Tuning a minibinder against a bacterial DUF370 protein

The target is a bacterial DUF370 domain-containing protein, and the sequence used here may represent just one domain of it. The site is made mostly of β-strands, with a helix and loops alongside, and it mixes hydrophobic and charged side chains.

Target sequence: MMYIDLEVKTALIVHGFDENNQEIVERVQETDYVRKLISIDRIQSISKQYLLVTSSHGRMMYWEYNCSIDELKQLLHRNSLMIN

The binder is a helical minibinder of 94 residues.

Starting design: SSERLLSDIIHVLEMLKEVVPENLAKLIRKAIRRIEDAKRKHPAGEGVKLARKILQEFRAETEKKEVENQEYKDNVLEVADELIAAAEAQIASM

Computed backbone of the complex, before any changes:
């Protein structure tokens, strides 16, 4: 089980998909970063702007993260190479 | 293996305690001590069954706790659910 420690805030909540397979999203007006422990298994993708994560019920969210994408990549690389 | 899972659960809780406010950290430390005790006193399979119960109690205690920023509580509950699911999967494989 691999986790990372990261400051994030929820930006978009995915409620589902329409007939054309396009995401139905809610934009969240959240201004404060929160430090969270995040399972690497929940991370679906990263971009310069967002971390795409799943909840325990399979719902998807886009989180903004408070570091550079290069710093995030280094953090993920270090933790994914740890052997338990 | 059940022994490795118990060590992993403790490690994740140790990490979680470092990113939350003190009132949540206190609950996490209590859960760690209880799981360490179960790991020490029982065969690993029984230890996992006890850890699952301890985590469920920890989750319930966390849910009742009042916190200034609900995002911290939500993260603790989320990690608790992930650890409970891992324990349940291990139990099912035994």
């Amino acid at each position: 089980m691999m986790y990372i420690d990261l400051e994030v805030k929820t930006a978009l909540i995915v409620h589902g998909f329409d007939e054309n397979n396009q995401e139905i999203v809610e934009r969240v007006q959240e201004t404060d970063y929160v430090r969270k422990l995040i399972s690497i298994d929940r991370i679906q993708s990263i971009s310069k702007q967002y971390l795409l994560v799943t909840s325990s019920h399979g719902r998807m969210m886009y989180w903004e993260y408070n570091c550079s994408i290069d710093e995030l990549k280094q953090l993920l690389h270090r933790n994914s190479l740890m052997i338990n | 293996s059940s022994e490795r899972l118990l060590s992993d659960i403790i490690h994740v809780l140790e990490m979680l305690k470092e990113v939350v406010p003190e009132n949540l950290a206190k609950l996490i430390r209590k859960a760690i001590r209880r799981i360490e005790d179960a790991k020490r006193k029982h065969p690993a399979g029984e230890g996992v069954k006890l850890a699952r119960k301890i985590l469920q109690e920890f989750r319930a205690e966390t849910e009742k706790k009042e916190v200034e920023n609900q995002e911290y509580k939500d993260n603790v509950l989320e990690v608790a659910d992930e650890l409970i699911a891992a324990a349940e999967a291990q139990i099912a494989s035994m």

At the outset, binder helix 1 lies against target M1, Y3, D5, R35 and L37, while helix 4 meets target M1, Y3, V34, K36, L37 and R42. All structures here are computed, and each change in binding reflects how a prediction model rates the interface, with nothing measured. Every mutant is built on and compared with the template, meaning the best design so far.

What does M15→R/E82→L do? Binder M15, in helix 1, rests on target Y3 and L37. Binder E82, in helix 4, lies against target Y3, hydrogen-bonds to it and forms a salt bridge with target R42.

Result: The mutant is a poorer predicted binder, and the model cannot place it reliably. Putting a charge on a hydrophobic patch could be costly, as could replacing a salt-bridging acid with leucine, but the two effects cannot be separated here.

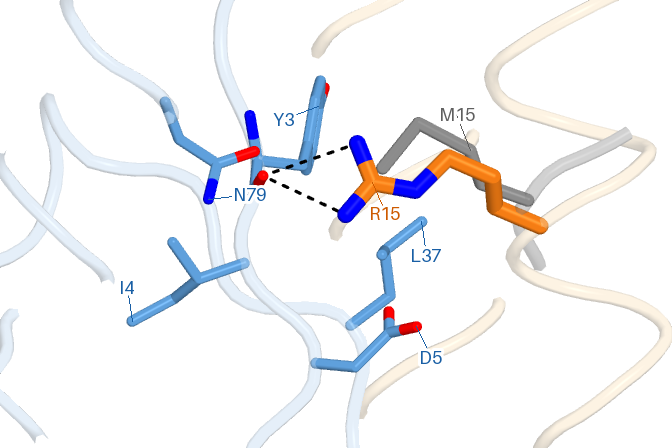
Binder M15→R beside target Y3, I4, D5, L37 and N79, with the old side chain in gray, the new one in orange and target residues in blue. Throughout, dashed lines are the polar contacts of just the one model drawn; only those that persist from model to model count as bonds in the text.

What about D81→E, which lengthens an acid in helix 4? Binder D81 has no consistent contact with the target.

Result: Predicted binding is essentially unchanged, so the template stays. The glutamate only grazes target S56, apparently too little to matter in this setting.

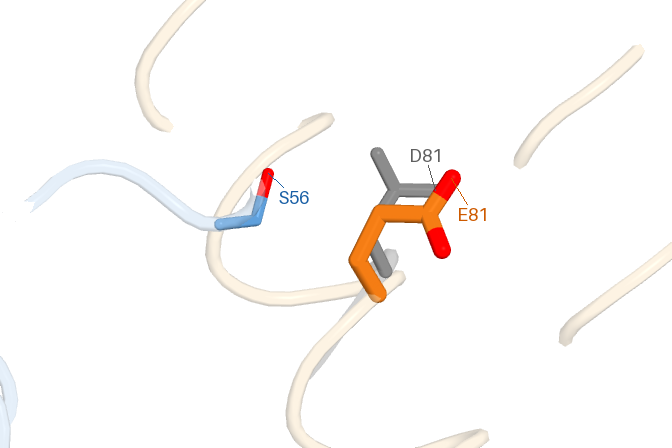
Binder D81→E with target S56.

How does V12→L/N75→Q fare, with both side chains growing by one carbon? Binder V12, in helix 1, sits on target Y3. Binder N75, in helix 4, lies against target K36 and hydrogen-bonds to the backbone of target L37.

Result: This pair is predicted to bind much more weakly, and no dependable arrangement of the complex emerges. A hydrogen bond to backbone needs precise reach, and a snug hydrophobic contact leaves little spare room, so either extension might spoil the fit.

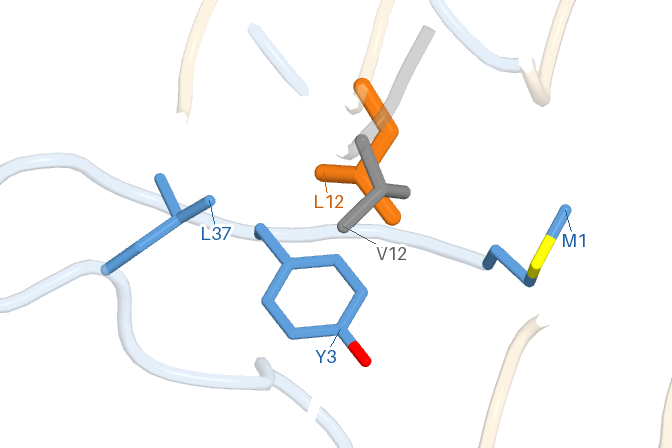
Binder V12→L with target M1, Y3 and L37.

What happens with V19→I/E78→A? Binder V19, in helix 1, contacts target D5 and R35, while E78, in helix 4, makes a salt bridge with target R42.

Result: The calculation favors this mutant, and it becomes the template. I19 now lies along target R35, K36 and L37, and A78 only brushes R42. The larger hydrophobic side chain may cover the strand better, and alanine may relieve crowding near R42. Either could account for a gain that comes despite the lost salt bridge.

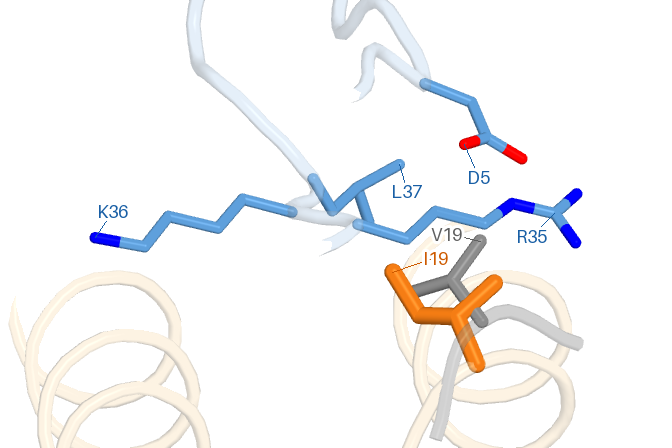
Binder V19→I with target D5, R35, K36 and L37.

What is the effect of E71→L/Y72→D in helix 4? Both binder residues lean on target V34. E71 also forms a salt bridge with target K36, though it sits near the like charge of target E30.

Result: The mutations are predicted to destabilize the complex severely, leaving its geometry uncertain. Any relief from repulsion by E30 seems to be outweighed by losing the K36 salt bridge, by setting a short acid beside hydrophobic V34, or by both.

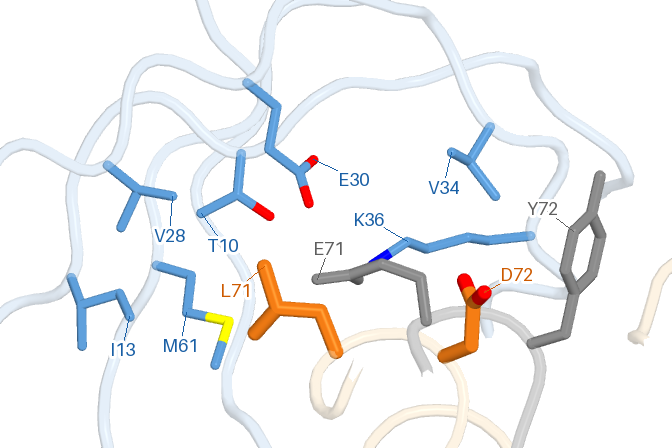
Binder E71→L/Y72→D with target T10, I13, V28, E30, V34, K36 and M61.

And Y72→E alone? This replaces the binder's aromatic ring on target V34 with an acid and leaves binder E71 in place.

Result: The calculation is about indifferent, and the template keeps Y72. E72 hardly reaches V34, so the ring's contact appears dispensable. That casts suspicion on E71→L in the previous mutant, although aspartate at 72 need not behave like glutamate.

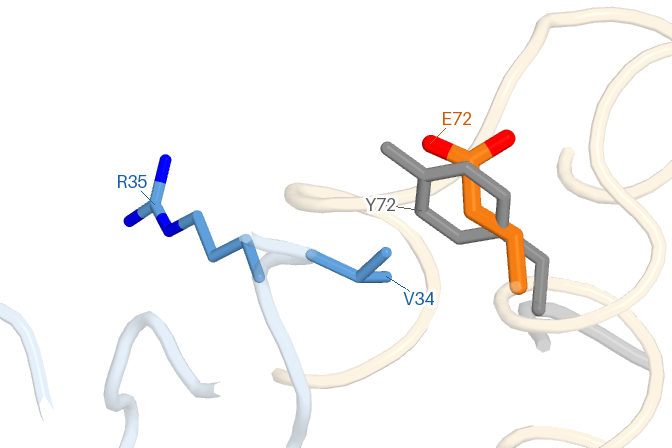
Binder Y72→E with target V34 and R35.

What follows from D8→E/I19→V in helix 1? Binder D8 makes only glancing contact with target M1, whereas I19 spans target R35, K36 and L37.

Result: Weaker binding is predicted. E8 remains at the fringe of M1, and V19 keeps R35 but loses K36 and L37. The reduced packing is the visible explanation, though the mutation at position 8 may contribute too.

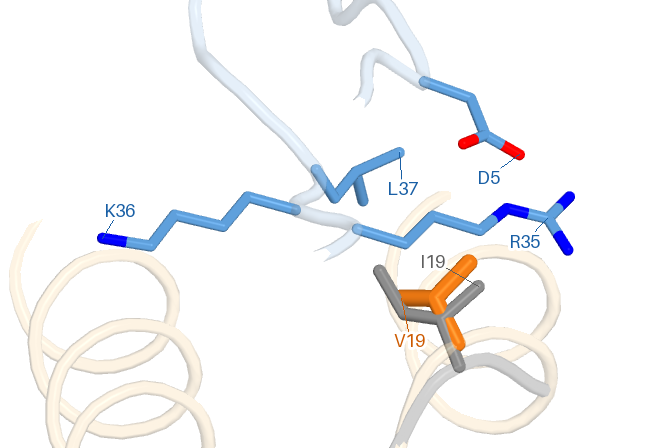
Binder I19→V with target D5, R35, K36 and L37.

What does E82→Q do, swapping an acid for an amide of similar size? In the template, binder E82 lies against target Y3 and R42, with a hydrogen bond to the tyrosine and a salt bridge to the arginine.

Result: The swap is predicted to diminish binding. Q82 preserves the packing and the hydrogen bond but cannot form the salt bridge, which suggests that the negative charge itself is valuable here.

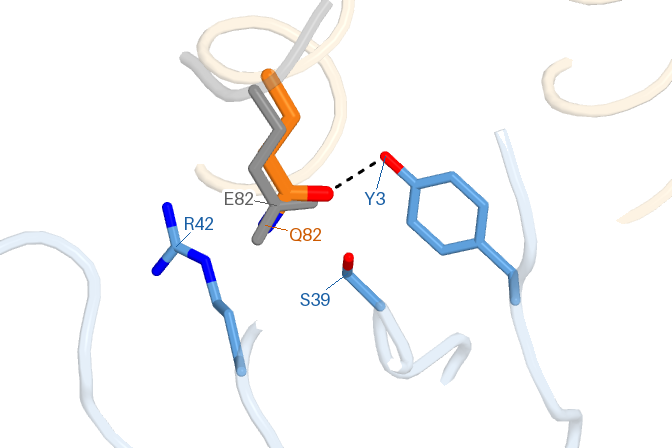
Binder E82→Q with target Y3, S39 and R42.

How about E82→D? The binder side chain that links target Y3 and R42 keeps its charge and becomes one carbon shorter.

Result: This mutant is predicted to bind more tightly and takes over as the template. D82 retains its packing and hydrogen bond with Y3 and its salt bridge with R42, while the backbone of binder A78 gains a hydrogen bond to R42. The shorter acid probably lets the arginine settle closer to helix 4.

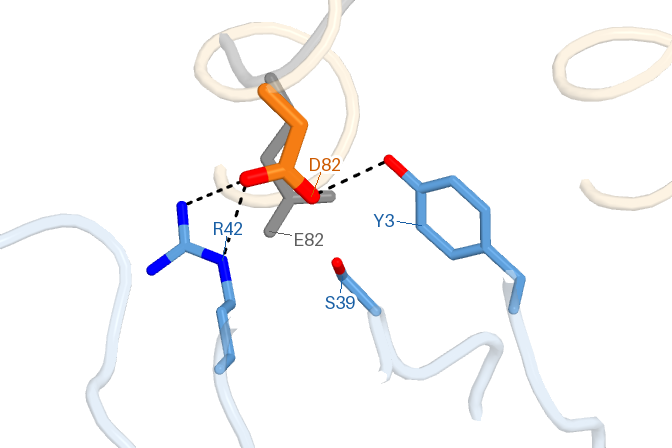
Binder E82→D with target Y3, S39 and R42.

What comes of D81→E/D82→S? Binder D81 now skims target R42 and S56, and D82 engages both Y3 and R42 as just described.

Result: The pair is strongly disfavored by the calculation. E81 rests on target S56, and binder D8 comes to lie on target M1. S82 hydrogen-bonds to R42, but the salt bridge and the contacts with Y3 are gone. Since D81→E was neutral in the starting design, the serine is the likelier cause, consistent with a need for an acid at 82.

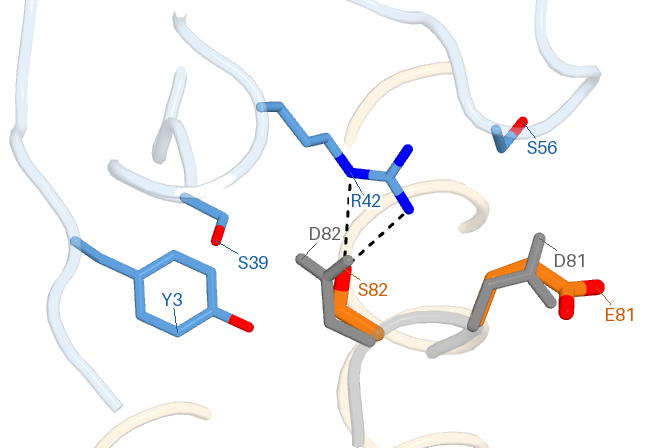
Binder D81→E/D82→S with target Y3, S39, R42 and S56.

What does V12→T change? Binder V12 lies on target Y3, and threonine has nearly the same shape, with a hydroxyl in place of a methyl group.

Result: The threonine version is a poorer predicted binder. T12 still touches Y3, so the cost probably comes from partly burying a polar group against the ring without a compensating hydrogen bond.

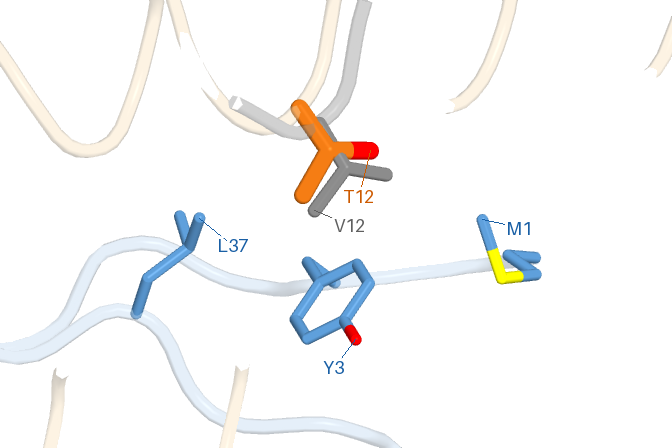
Binder V12→T with target M1, Y3 and L37.

What if V79→M puts a longer hydrophobic residue in helix 4? Binder V79 also sits against target Y3.

Result: Predicted binding drops sharply. M79 contacts target L37 instead of Y3, and binder D82 loses both its hydrogen bond and its packing with Y3. The longer side chain seems to disturb the fit around the tyrosine, so its effect spreads to a neighbor one helical turn away.

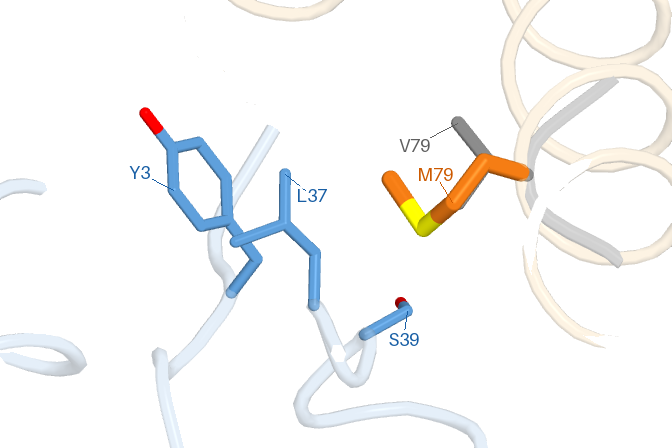
Binder V79→M with target Y3, L37 and S39.

What does the charge reversal R4→E do near the start of helix 1? Binder R4 makes no lasting contact with the target.

Result: It neither boosts nor diminishes predicted binding appreciably, and it is not kept. E4 also stays clear of the target, which probably explains why its charge matters so little.

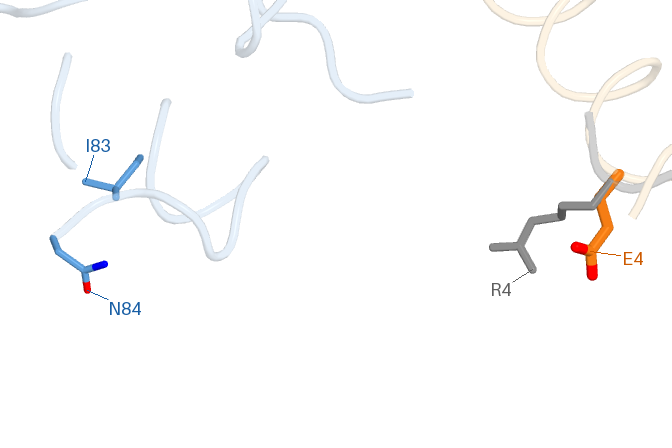
Binder R4→E with target I83 and N84.

How does I19→V/A78→E behave, restoring two starting residues now that D82 is present? Binder I19 covers target R35, K36 and L37. Binder A78 lies against target S56 and hydrogen-bonds to target R42 through its backbone.

Result: The reversal is predicted to destabilize the complex. V19 again touches only R35. E78 leans on R42 and hydrogen-bonds to the backbone of S56, but its own backbone bond to R42 is missing, and binder D82 no longer rests on target Y3. This supports I19 and A78 as a pair without showing which matters more.

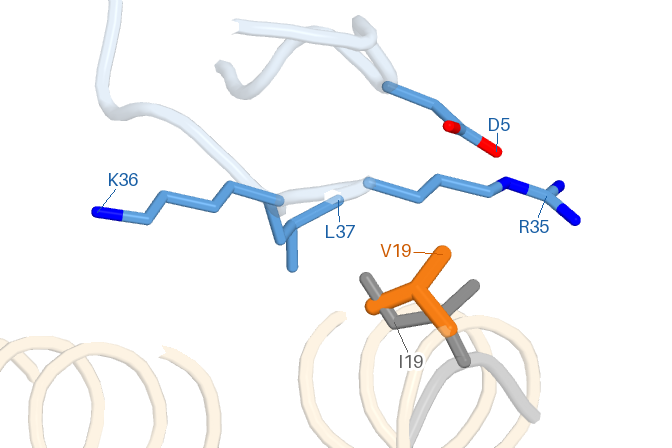
Binder I19→V with target D5, R35, K36 and L37.

What happens when D8→I places a hydrophobic side chain near target M1? Binder D8 only brushes that methionine.

Result: The mutant is predicted to bind more weakly, so D8 stays. I8 is just as marginal a neighbor of M1, and the contacts do not explain the loss.

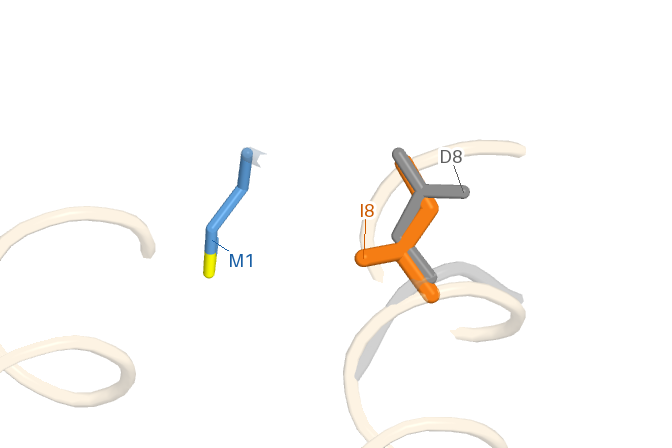
Binder D8→I with target M1.

What does I9→W/D81→E do? Binder I9, in helix 1, has only faint contact with target M1, and D81 sits at the edge of target R42 and S56.

Result: The combination is predicted to boost binding and becomes the template. W9 still only grazes M1, but E81 forms a salt bridge with R42, lies against S56 and hydrogen-bonds to the backbone of target H57. Elsewhere, binder E63 in helix 3 gains a hydrogen bond to target H57, binder E71 gains one to target T10, and binder D74 forms a salt bridge with target R59. D81→E did not show these contacts in earlier settings, so it may rely on A78 and D82, or on a shift in the helices caused by the tryptophan. Neither mutation can take the credit alone.

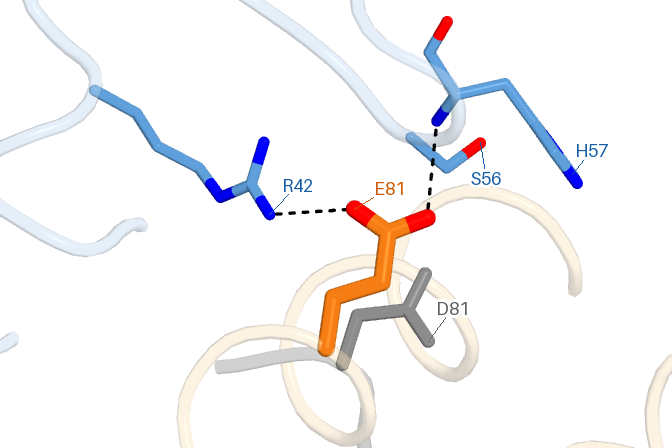
Binder D81→E with target R42, S56 and H57.

This last template is the best design overall. It carries I9→W/V19→I/E78→A/D81→E/E82→D and is a far better predicted binder than the starting design, with a confidently modelled interface.

Final design: SSERLLSDWIHVLEMLKEIVPENLAKLIRKAIRRIEDAKRKHPAGEGVKLARKILQEFRAETEKKEVENQEYKDNVLAVAEDLIAAAEAQIASM

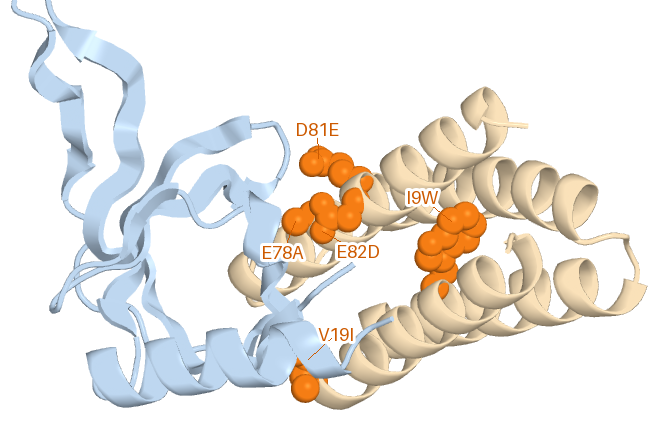
The whole final complex, with the target in pale blue, the binder in pale orange and the side chains that differ from the start as orange spheres.

For this target, the predictions favor well-fitted hydrophobic side chains over Y3 and L37. Valine suits binder positions 12 and 79 near Y3, while M15, L16 and I19 cover L37, with I19 also reaching along target R35 and K36. Around target R42, they favor a short acid at binder 82 that also hydrogen-bonds to Y3, and alanine at 78, tested together with I19. Glutamate at 81, favored in combination with W9, extends the interface toward target S56 and H57.

The best model also keeps binder E71 paired with target K36 and N75 bonded to the backbone of target L37, and it adds polar contacts from binder E63 and D74, though none of these residues is tested alone. Binder positions 4 and 72 each tolerate glutamate. The calculations argue against removing the charge at 82, putting a polar side chain at 12, lengthening 79 to methionine or placing isoleucine at 8. Mutants that return 19 to valine are also disfavored, although each carries a second mutation.